# Nanobody edits against a gammaproteobacterial glutaredoxin

The target was glutaredoxin from Gammaproteobacteria: MSDKVKITMYASEYCSYCMAARMLLKKKGVDYDEVLVTDDPALREEMERRSNRTSVPQIFIADQAIGGFDELYELEESGELDRILNQQQDITSN

The starting nanobody, numbered sequentially along its chain: QVQLQESGGGLVQAGGSLRLSCAASGNTDGILLTGWYRQAPGKEREFVASIFSSGGTIYADSVKGRFTISRDNAKNTVYLQMNSLKPEDTAVYYCAVLSADTGGGGGIYQYWGQGTQVTVSS

Modelled complex:
Amino acid sequence: MSDKVKITMYASEYCSYCMAARMLLKKKGVDYDEVLVTDDPALREEMERRSNRTSVPQIFIADQAIGGFDELYELEESGELDRILNQQQDITSN
Amino acid sequence: QVQLQESGGGLVQAGGSLRLSCAASGNTDGILLTGWYRQAPGKEREFVASIFSSGGTIYADSVKGRFTISRDNAKNTVYLQMNSLKPEDTAVYYCAVLSADTGGGGGIYQYWGQGTQVTVSS
């Protein structure tokens, strides 16, 4: 199965880790869909079901869980986030 | 293309252990992330654990401390060691990968295995 990859971040408006994740993704020039779970029990349940975690943020590439800000930051420090995101640059030009 | 074959499922009593394997074949050089997901009857598929090519790991809250994900690069195989199994762990477990296109077109692709059944009896 080979489909165009989508990045999704479940977040809340006032969460510091969500702000840090937004800043990192913006710095890397990444398009992503943000799902705000603030005051939305159905979206929070969706996040918890998909990630099997209760905290924000939770980041997905396609259907696959990347984790929250700590995991995203470790990927950035290792250079692995750049490997992932370089492929998405082609996707956004579609 | 990447092909995935899960194995190691079965019937086990509560408190027992199983080790699942996800063997990858095909164009595996681009694999960035391998994960395990599970789906119980009548429920939606949910995340269990994943491992990045760098070795970093992520666990769902419900399995942390009981399950361990690991990788054997020589065999292109990712393992899920499941200890202290509970009836609520009963599900079909799917392996999934996120892979970069190494053929020159770019892009990131997702591949899924066909699943292996885990049944935990009380």

All structures and binding effects here were predicted by a model, and none is an experimental finding.

## Ile58Asp

Ile58, in the binder's CDR2, lay against target Ile66, Gly67 and Glu71. The aspartate mutant was far inferior by the score to the starting design, which remained the current lead. It could not be placed reliably on the target. Aspartate probably removed hydrophobic cover from Ile66 and brought a negative charge too near Glu71.

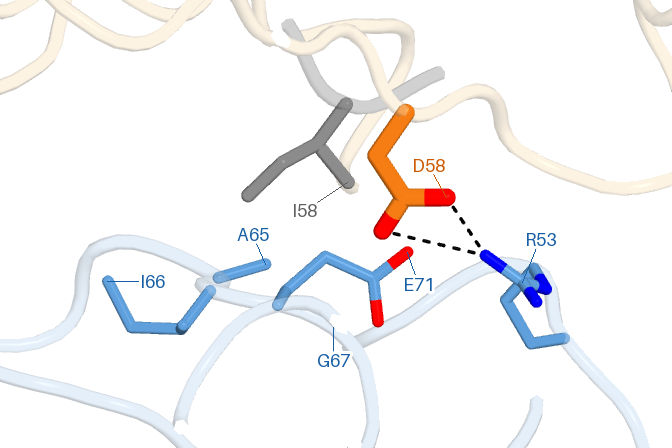
Ile58Asp near target Ile66, Gly67 and Glu71, with the old side chain gray, the new one orange and target residues blue. Only one of the repeated predictions is pictured each time, with dashes for its possible hydrogen bonds; the text counts only contacts that most of the models share.

## Phe52Tyr and Ser54Ala

Binder Phe52 rested on target Ile66 and Leu75, while Ser54 hydrogen-bonded to target Glu80 through backbone and side chain. By the score, the pair was inferior to the current lead. Its pose was uncertain. Either adding a hydroxyl at a hydrophobic patch or removing one beside Glu80 could have been responsible.

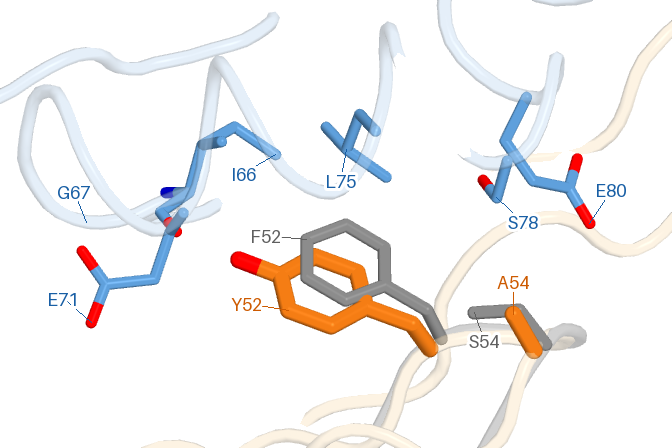
Phe52Tyr and Ser54Ala near target Ile66, Leu75 and Glu80.

## Asp101Glu

Asp101, in CDR3, only grazed target Gln87. The mutant scored about level with the current lead and was not kept. Glutamate grazed the same residue, so an extra methylene at this edge seemed unimportant, despite some contact shifts elsewhere.

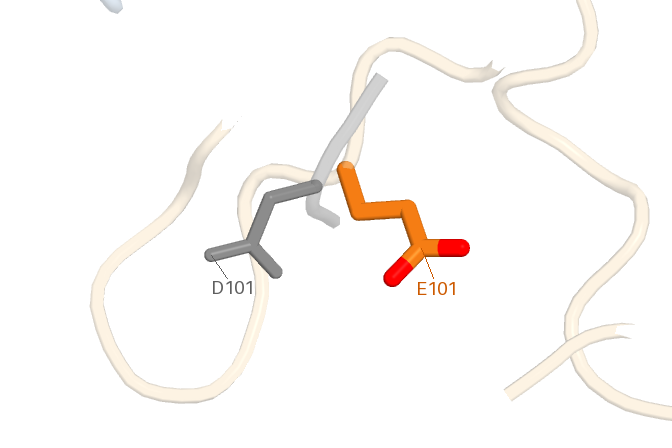
Asp101Glu, with the old binder laid onto the new pose and no target residue near enough to draw.

## Ala96Asn and Tyr111Trp

Binder Ala96 brushed target Gln64, and Tyr111 had no lasting contact. Together the edits were far inferior by the score. No dependable pose emerged. The sparse original contacts did not explain this, though larger residues at the base of CDR3 may have disturbed the loop.

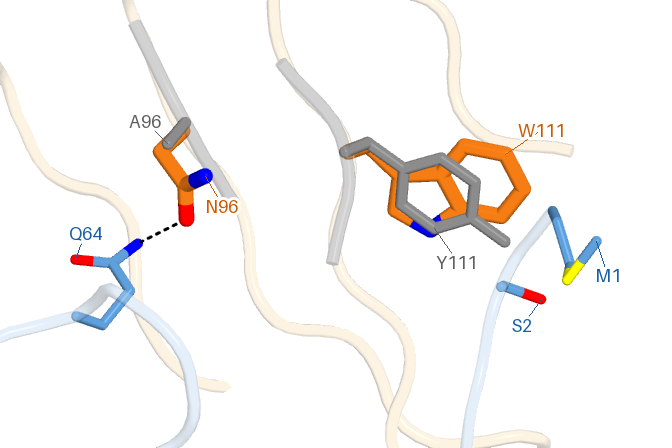
Ala96Asn and Tyr111Trp with target Met1, Ser2 and Gln64.

## Ser53Tyr, Gly106Asn and Gly107Ser

Binder Ser53 hydrogen-bonded to target Glu80 and Arg83, and both glycines skimmed target Gln87. The score barely distinguished this mutant from the current lead, which stayed. Tyr53 leaned on Glu80, Asn106 met Gln87 and Asp90, and Ser107 made only slight contact. The serine's hydrogen bonds appeared dispensable, unless the new contacts offset their loss.

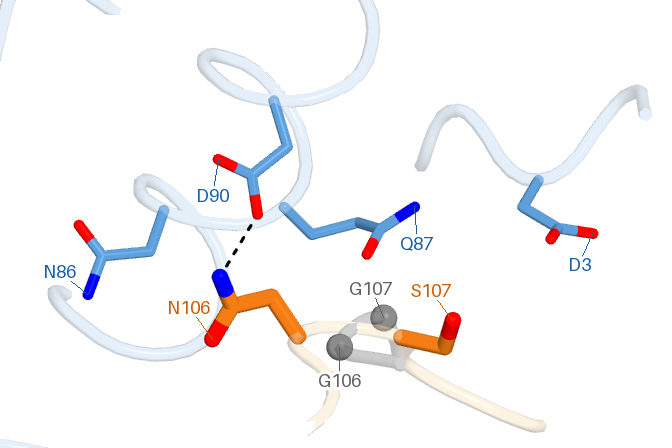
Gly106Asn and Gly107Ser near target Asp3, Gln87 and Asp90, with the old binder laid onto the new pose.

## Leu32Tyr

Leu32, in CDR1, sat against target Arg83 and Ile84. Tyrosine proved inferior by the score and was dropped. The model could not settle on a pose, perhaps because the ring was too bulky for the space beside Ile84.

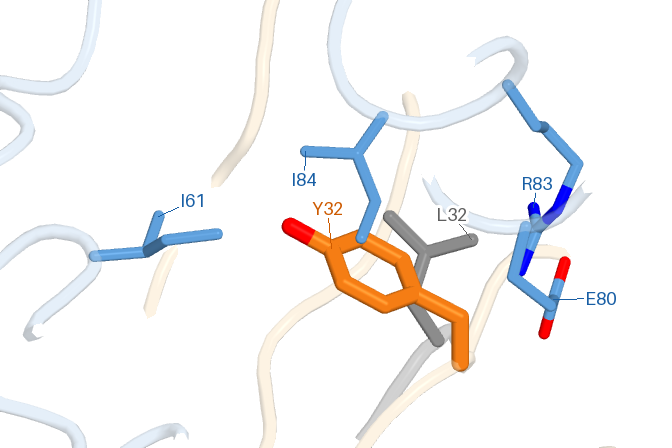
Leu32Tyr near target Arg83 and Ile84.

## Gly55Asn, Ile58Pro and Val97Ala

Binder Gly55 made no consistent contact, Ile58 covered target Ile66, Gly67 and Glu71, and the Val97 backbone hydrogen-bonded to target Gln64. This mutant was superior by the score and became the current lead. Asn55 brushed Glu74, Pro58 touched only Glu71, and Ala97 kept the backbone bond. Proline may have stiffened CDR2, or alanine eased crowding in CDR3, but this mutant could not separate the three edits.

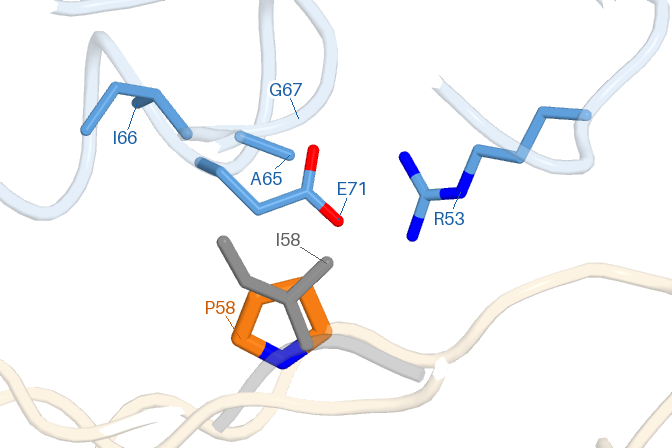
Ile58Pro near target Ile66, Gly67 and Glu71.

## Leu98Ile and Ile108Tyr

In CDR3, Leu98 contacted target Ile61 and Gln64, and Ile108 contacted target Val5 and Gln87. The score placed the mutant as inferior to the current lead. With no trustworthy pose, the cause was unclear. Either the shifted branch at 98 or the ring at 108 might have spoiled a close hydrophobic fit.

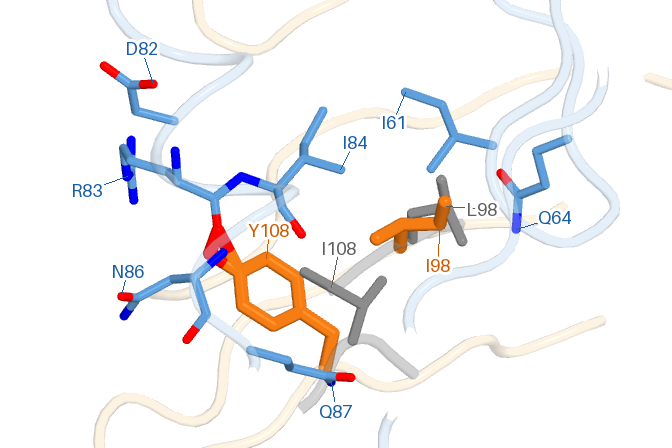
Leu98Ile and Ile108Tyr near target Ile61, Gln64, Ile84 and Gln87.

## Gly56Leu

Gly56, in CDR2, made a backbone hydrogen bond to target Glu74. Leucine was superior by the score, and this mutant took over as the current lead. The new side chain lay across Glu71, Glu74 and Leu75 on a target helix. It probably gained by burying Leu75 and the aliphatic stems of the glutamates, which glycine could not cover.

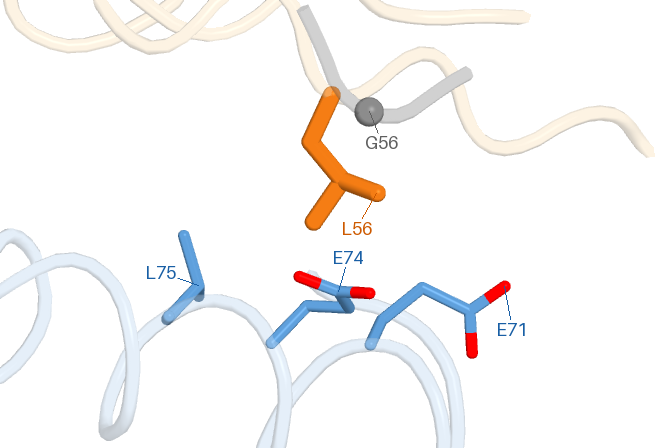
Gly56Leu with target Glu71, Glu74 and Leu75.

## Leu32Phe and Pro58Tyr

Binder Leu32 touched target Ile84, and Pro58 touched target Glu71. The double mutant came out far inferior by the score. Phe32 still met Ile84, and Tyr58 spread across Arg53, Ala65, Ile66, Gly67 and Glu71. However, binder Glu46 lost its hydrogen bond to target Asn52, and Ile108 left Gln87. One or both rings may have strained the fit despite the broader contact.

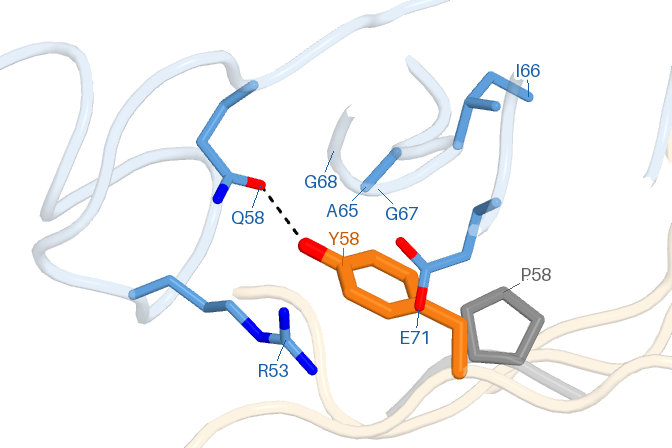
Pro58Tyr near target Arg53, Ala65, Ile66, Gly67 and Glu71.

## Ser53Ala

Binder Ser53 was hydrogen-bonded to target Glu80 and Arg83. By the score, alanine was superior, making this mutant the current lead. Ala53 bonded to Glu80 through its backbone, and neighboring Ser54 regained its backbone and side-chain bonds to that glutamate. Removing the hydroxyl probably let the turn settle around the carboxylate, outweighing a few lost CDR3 contacts.

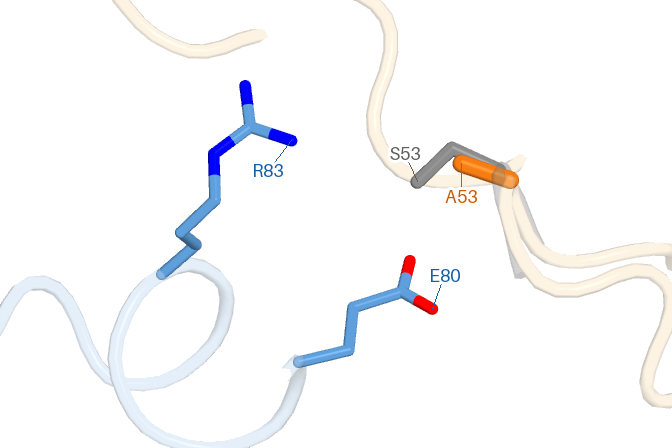
Ser53Ala beside target Glu80 and Arg83.

## Ala97Val

The backbone of binder Ala97 hydrogen-bonded to Gln64, on a target strand. Restoring valine was inferior by the score, so alanine stayed. The bond survived, and binder Ala100 and Ile108 picked up target Gln87, so the contacts did not explain the decline. The smaller residue may have suited the shape of CDR3, and it plausibly contributed to the earlier triple mutant's gain.

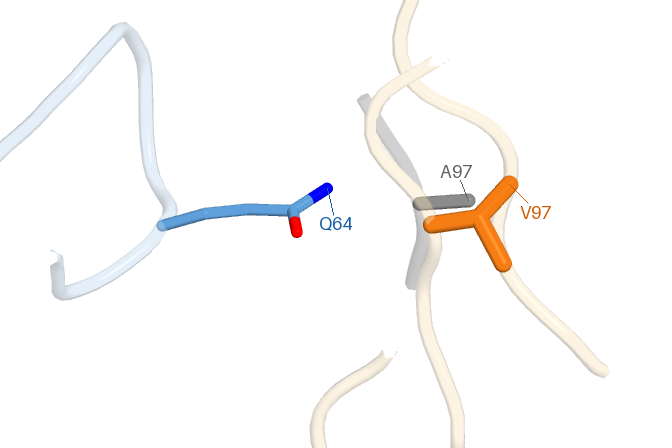
Ala97Val beside target Gln64.

## Ala53Ser, Pro58Asn and Gly107Tyr

Binder Ala53 had a backbone bond to target Glu80, Pro58 rested on Glu71, and Gly107 skimmed Asn86. This combination was far inferior by the score to the current lead. Ser53 bonded to Glu80 and Arg83, Asn58 bonded to Arg53 and the Ile66 backbone, and Tyr107 only grazed Gln87. Undoing the favorable alanine probably cost something, and losing proline's rigidity may have added to it. The extra hydrogen bonds did not compensate.

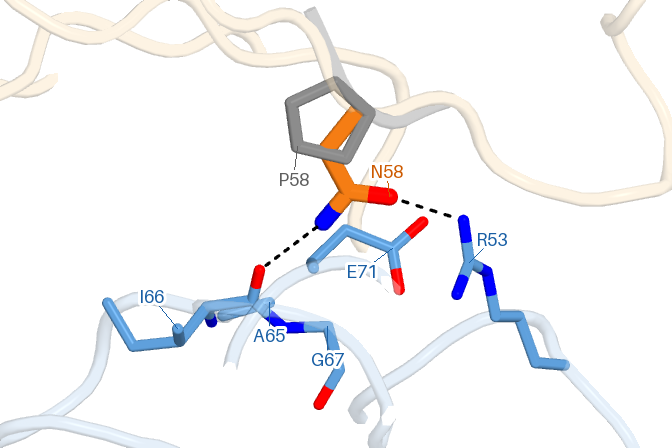
Pro58Asn near target Arg53, Ile66 and Glu71.

## Ala100Gly and Tyr109Gln

Neither Ala100 nor Tyr109, both in CDR3, had a persistent target contact. The mutant was superior by the score and replaced the current lead. Gly100 brushed target Gln87 and Gln109 stayed clear, but binder Ile108 gained Ile61, Ile84 and Gln87 while leaving Asn86. The benefit was probably indirect, with one or both edits letting the loop seat Ile108 on hydrophobic surface.

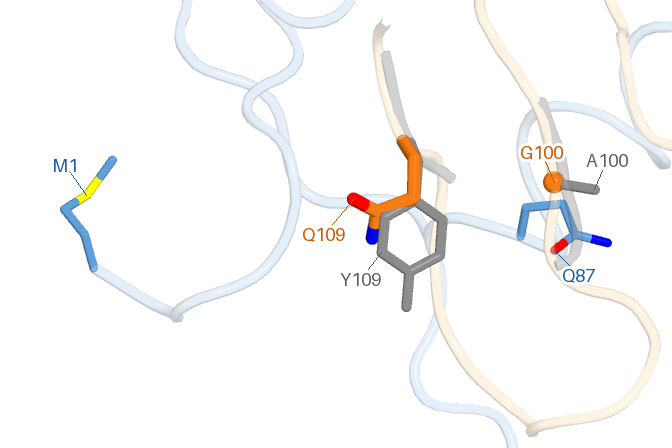
Ala100Gly and Tyr109Gln with target Met1 and Gln87.

## Tyr111Pro

Binder Tyr111 made only glancing contact with target Gln64. The score rated proline far inferior, and the edit was discarded. No reliable pose was found. Proline lacks a backbone NH and restricts the chain, so it may have distorted the base of CDR3.

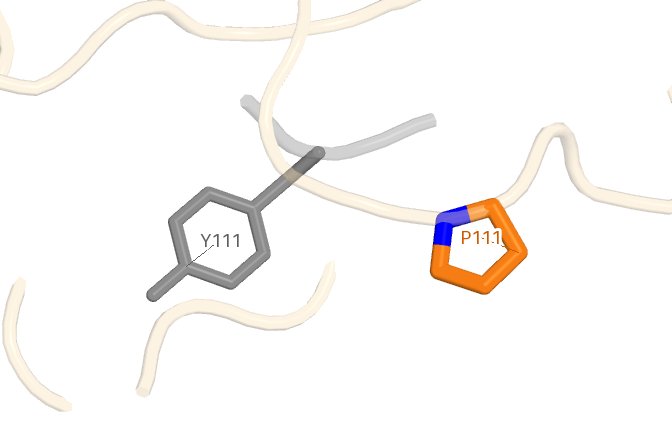
Tyr111Pro laid onto the earlier design's pose, with no target residue near enough to draw.

## Ser54Arg and Ala96Ile

Binder Ser54 held target Glu80 through backbone and side chain, and Ala96 lay against target Gln64. By the score, this mutant was far inferior to the current lead. It adopted a different pose in which neither new residue kept a stable contact. Arginine might have paired with Glu80, but either larger side chain could have been too big for the original fit.

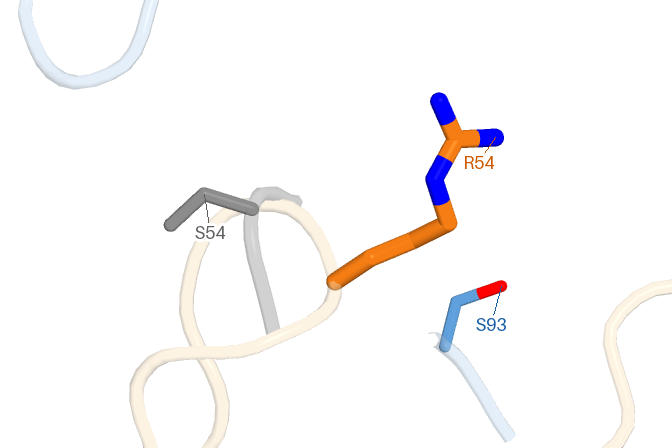
Ser54Arg with target Ser93, the old binder laid onto the new pose.

## Gly107Lys

Binder Gly107 lightly touched target Gln87. Lysine left the score about unchanged and was not carried forward. It only skimmed Asp3 and Gln87, while binder Ile108 lost Ile61. The charge probably remained in solvent.

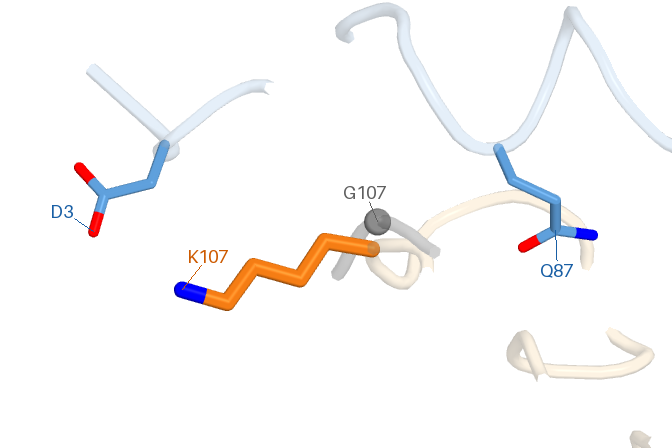
Gly107Lys near target Asp3 and Gln87.

## Leu56Gly and Ala97Val

Binder Leu56 covered target Glu71, Glu74 and Leu75, and the Ala97 backbone bonded to Gln64. The double reversion was far inferior by the score. Gly56 merely brushed Glu74, Val97 lost steady contact, and binder Ala96 and Ile108 left Gln64 and Ile61, respectively. Since leucine and alanine had each been favored in single edits, both reversions probably contributed.

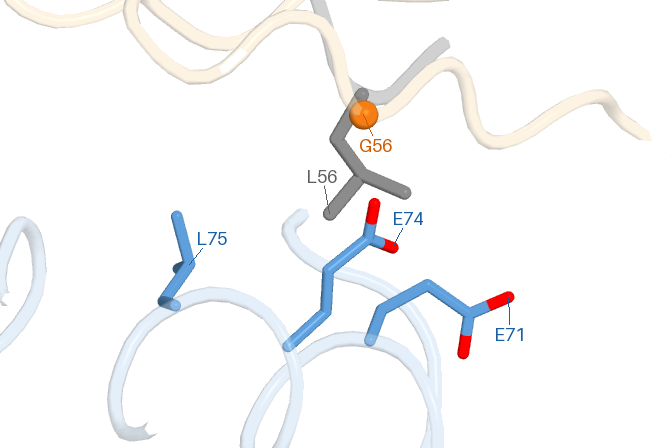
Leu56Gly with target Glu71, Glu74 and Leu75.

## The resulting design and what the target favored

The best design overall carried Ser53Ala, Gly55Asn, Gly56Leu, Ile58Pro, Val97Ala, Ala100Gly and Tyr109Gln. It was far superior to the start by the score, and its predicted interface was confident.

Its sequence: QVQLQESGGGLVQAGGSLRLSCAASGNTDGILLTGWYRQAPGKEREFVASIFASNLTPYADSVKGRFTISRDNAKNTVYLQMNSLKPEDTAVYYCAALSGDTGGGGGIQQYWGQGTQVTVSS

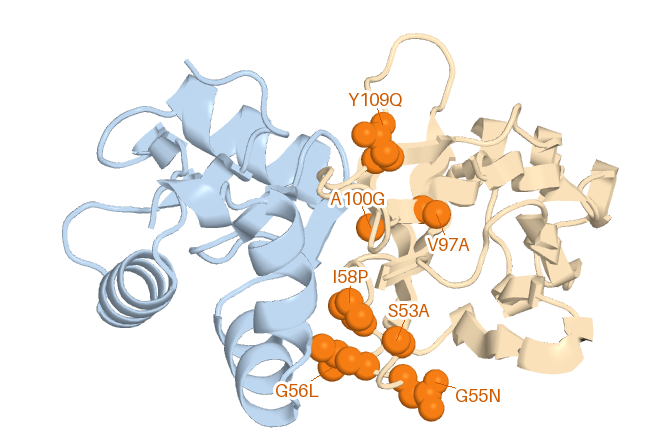
The final complex, with the target pale blue, the binder pale orange and side chains that differ from the start as orange spheres.

The predictions favored hydrophobic cover in two areas. Binder Phe52 and Leu56 shared the surface around target Ile66 and Leu75, while aliphatic Leu32, Leu98 and Ile108 covered the patch formed by target Val5, Ile61 and Ile84. Polar anchoring came from Ala53 and Ser54 around target Glu80, and from the Ala97 backbone and Gln110 at target Gln64 and Asp63. The framework also contributed, though it was never varied: Tyr37 met target Gln64 and Ala65, Glu44 paired with Arg49, and Glu46, Phe47, Asp61 and Ser62 hydrogen-bonded to Asn52.

Single edits most clearly supported leucine at binder position 56 and alanine at 53 and 97. The predictions also favored keeping serine at 54, compact uncharged proline at 58 and alanine at 96, with glycine at 100 and glutamine at 109, although that evidence came from combined edits. Positions 101 and 107 tolerated charged residues without gain. They disfavored aspartate at 58, tyrosine at 32 and proline at 111 and, less certainly, bulky replacements at 54, 58, 96 and 108. Additional contacts or hydrogen bonds alone did not ensure better predicted binding.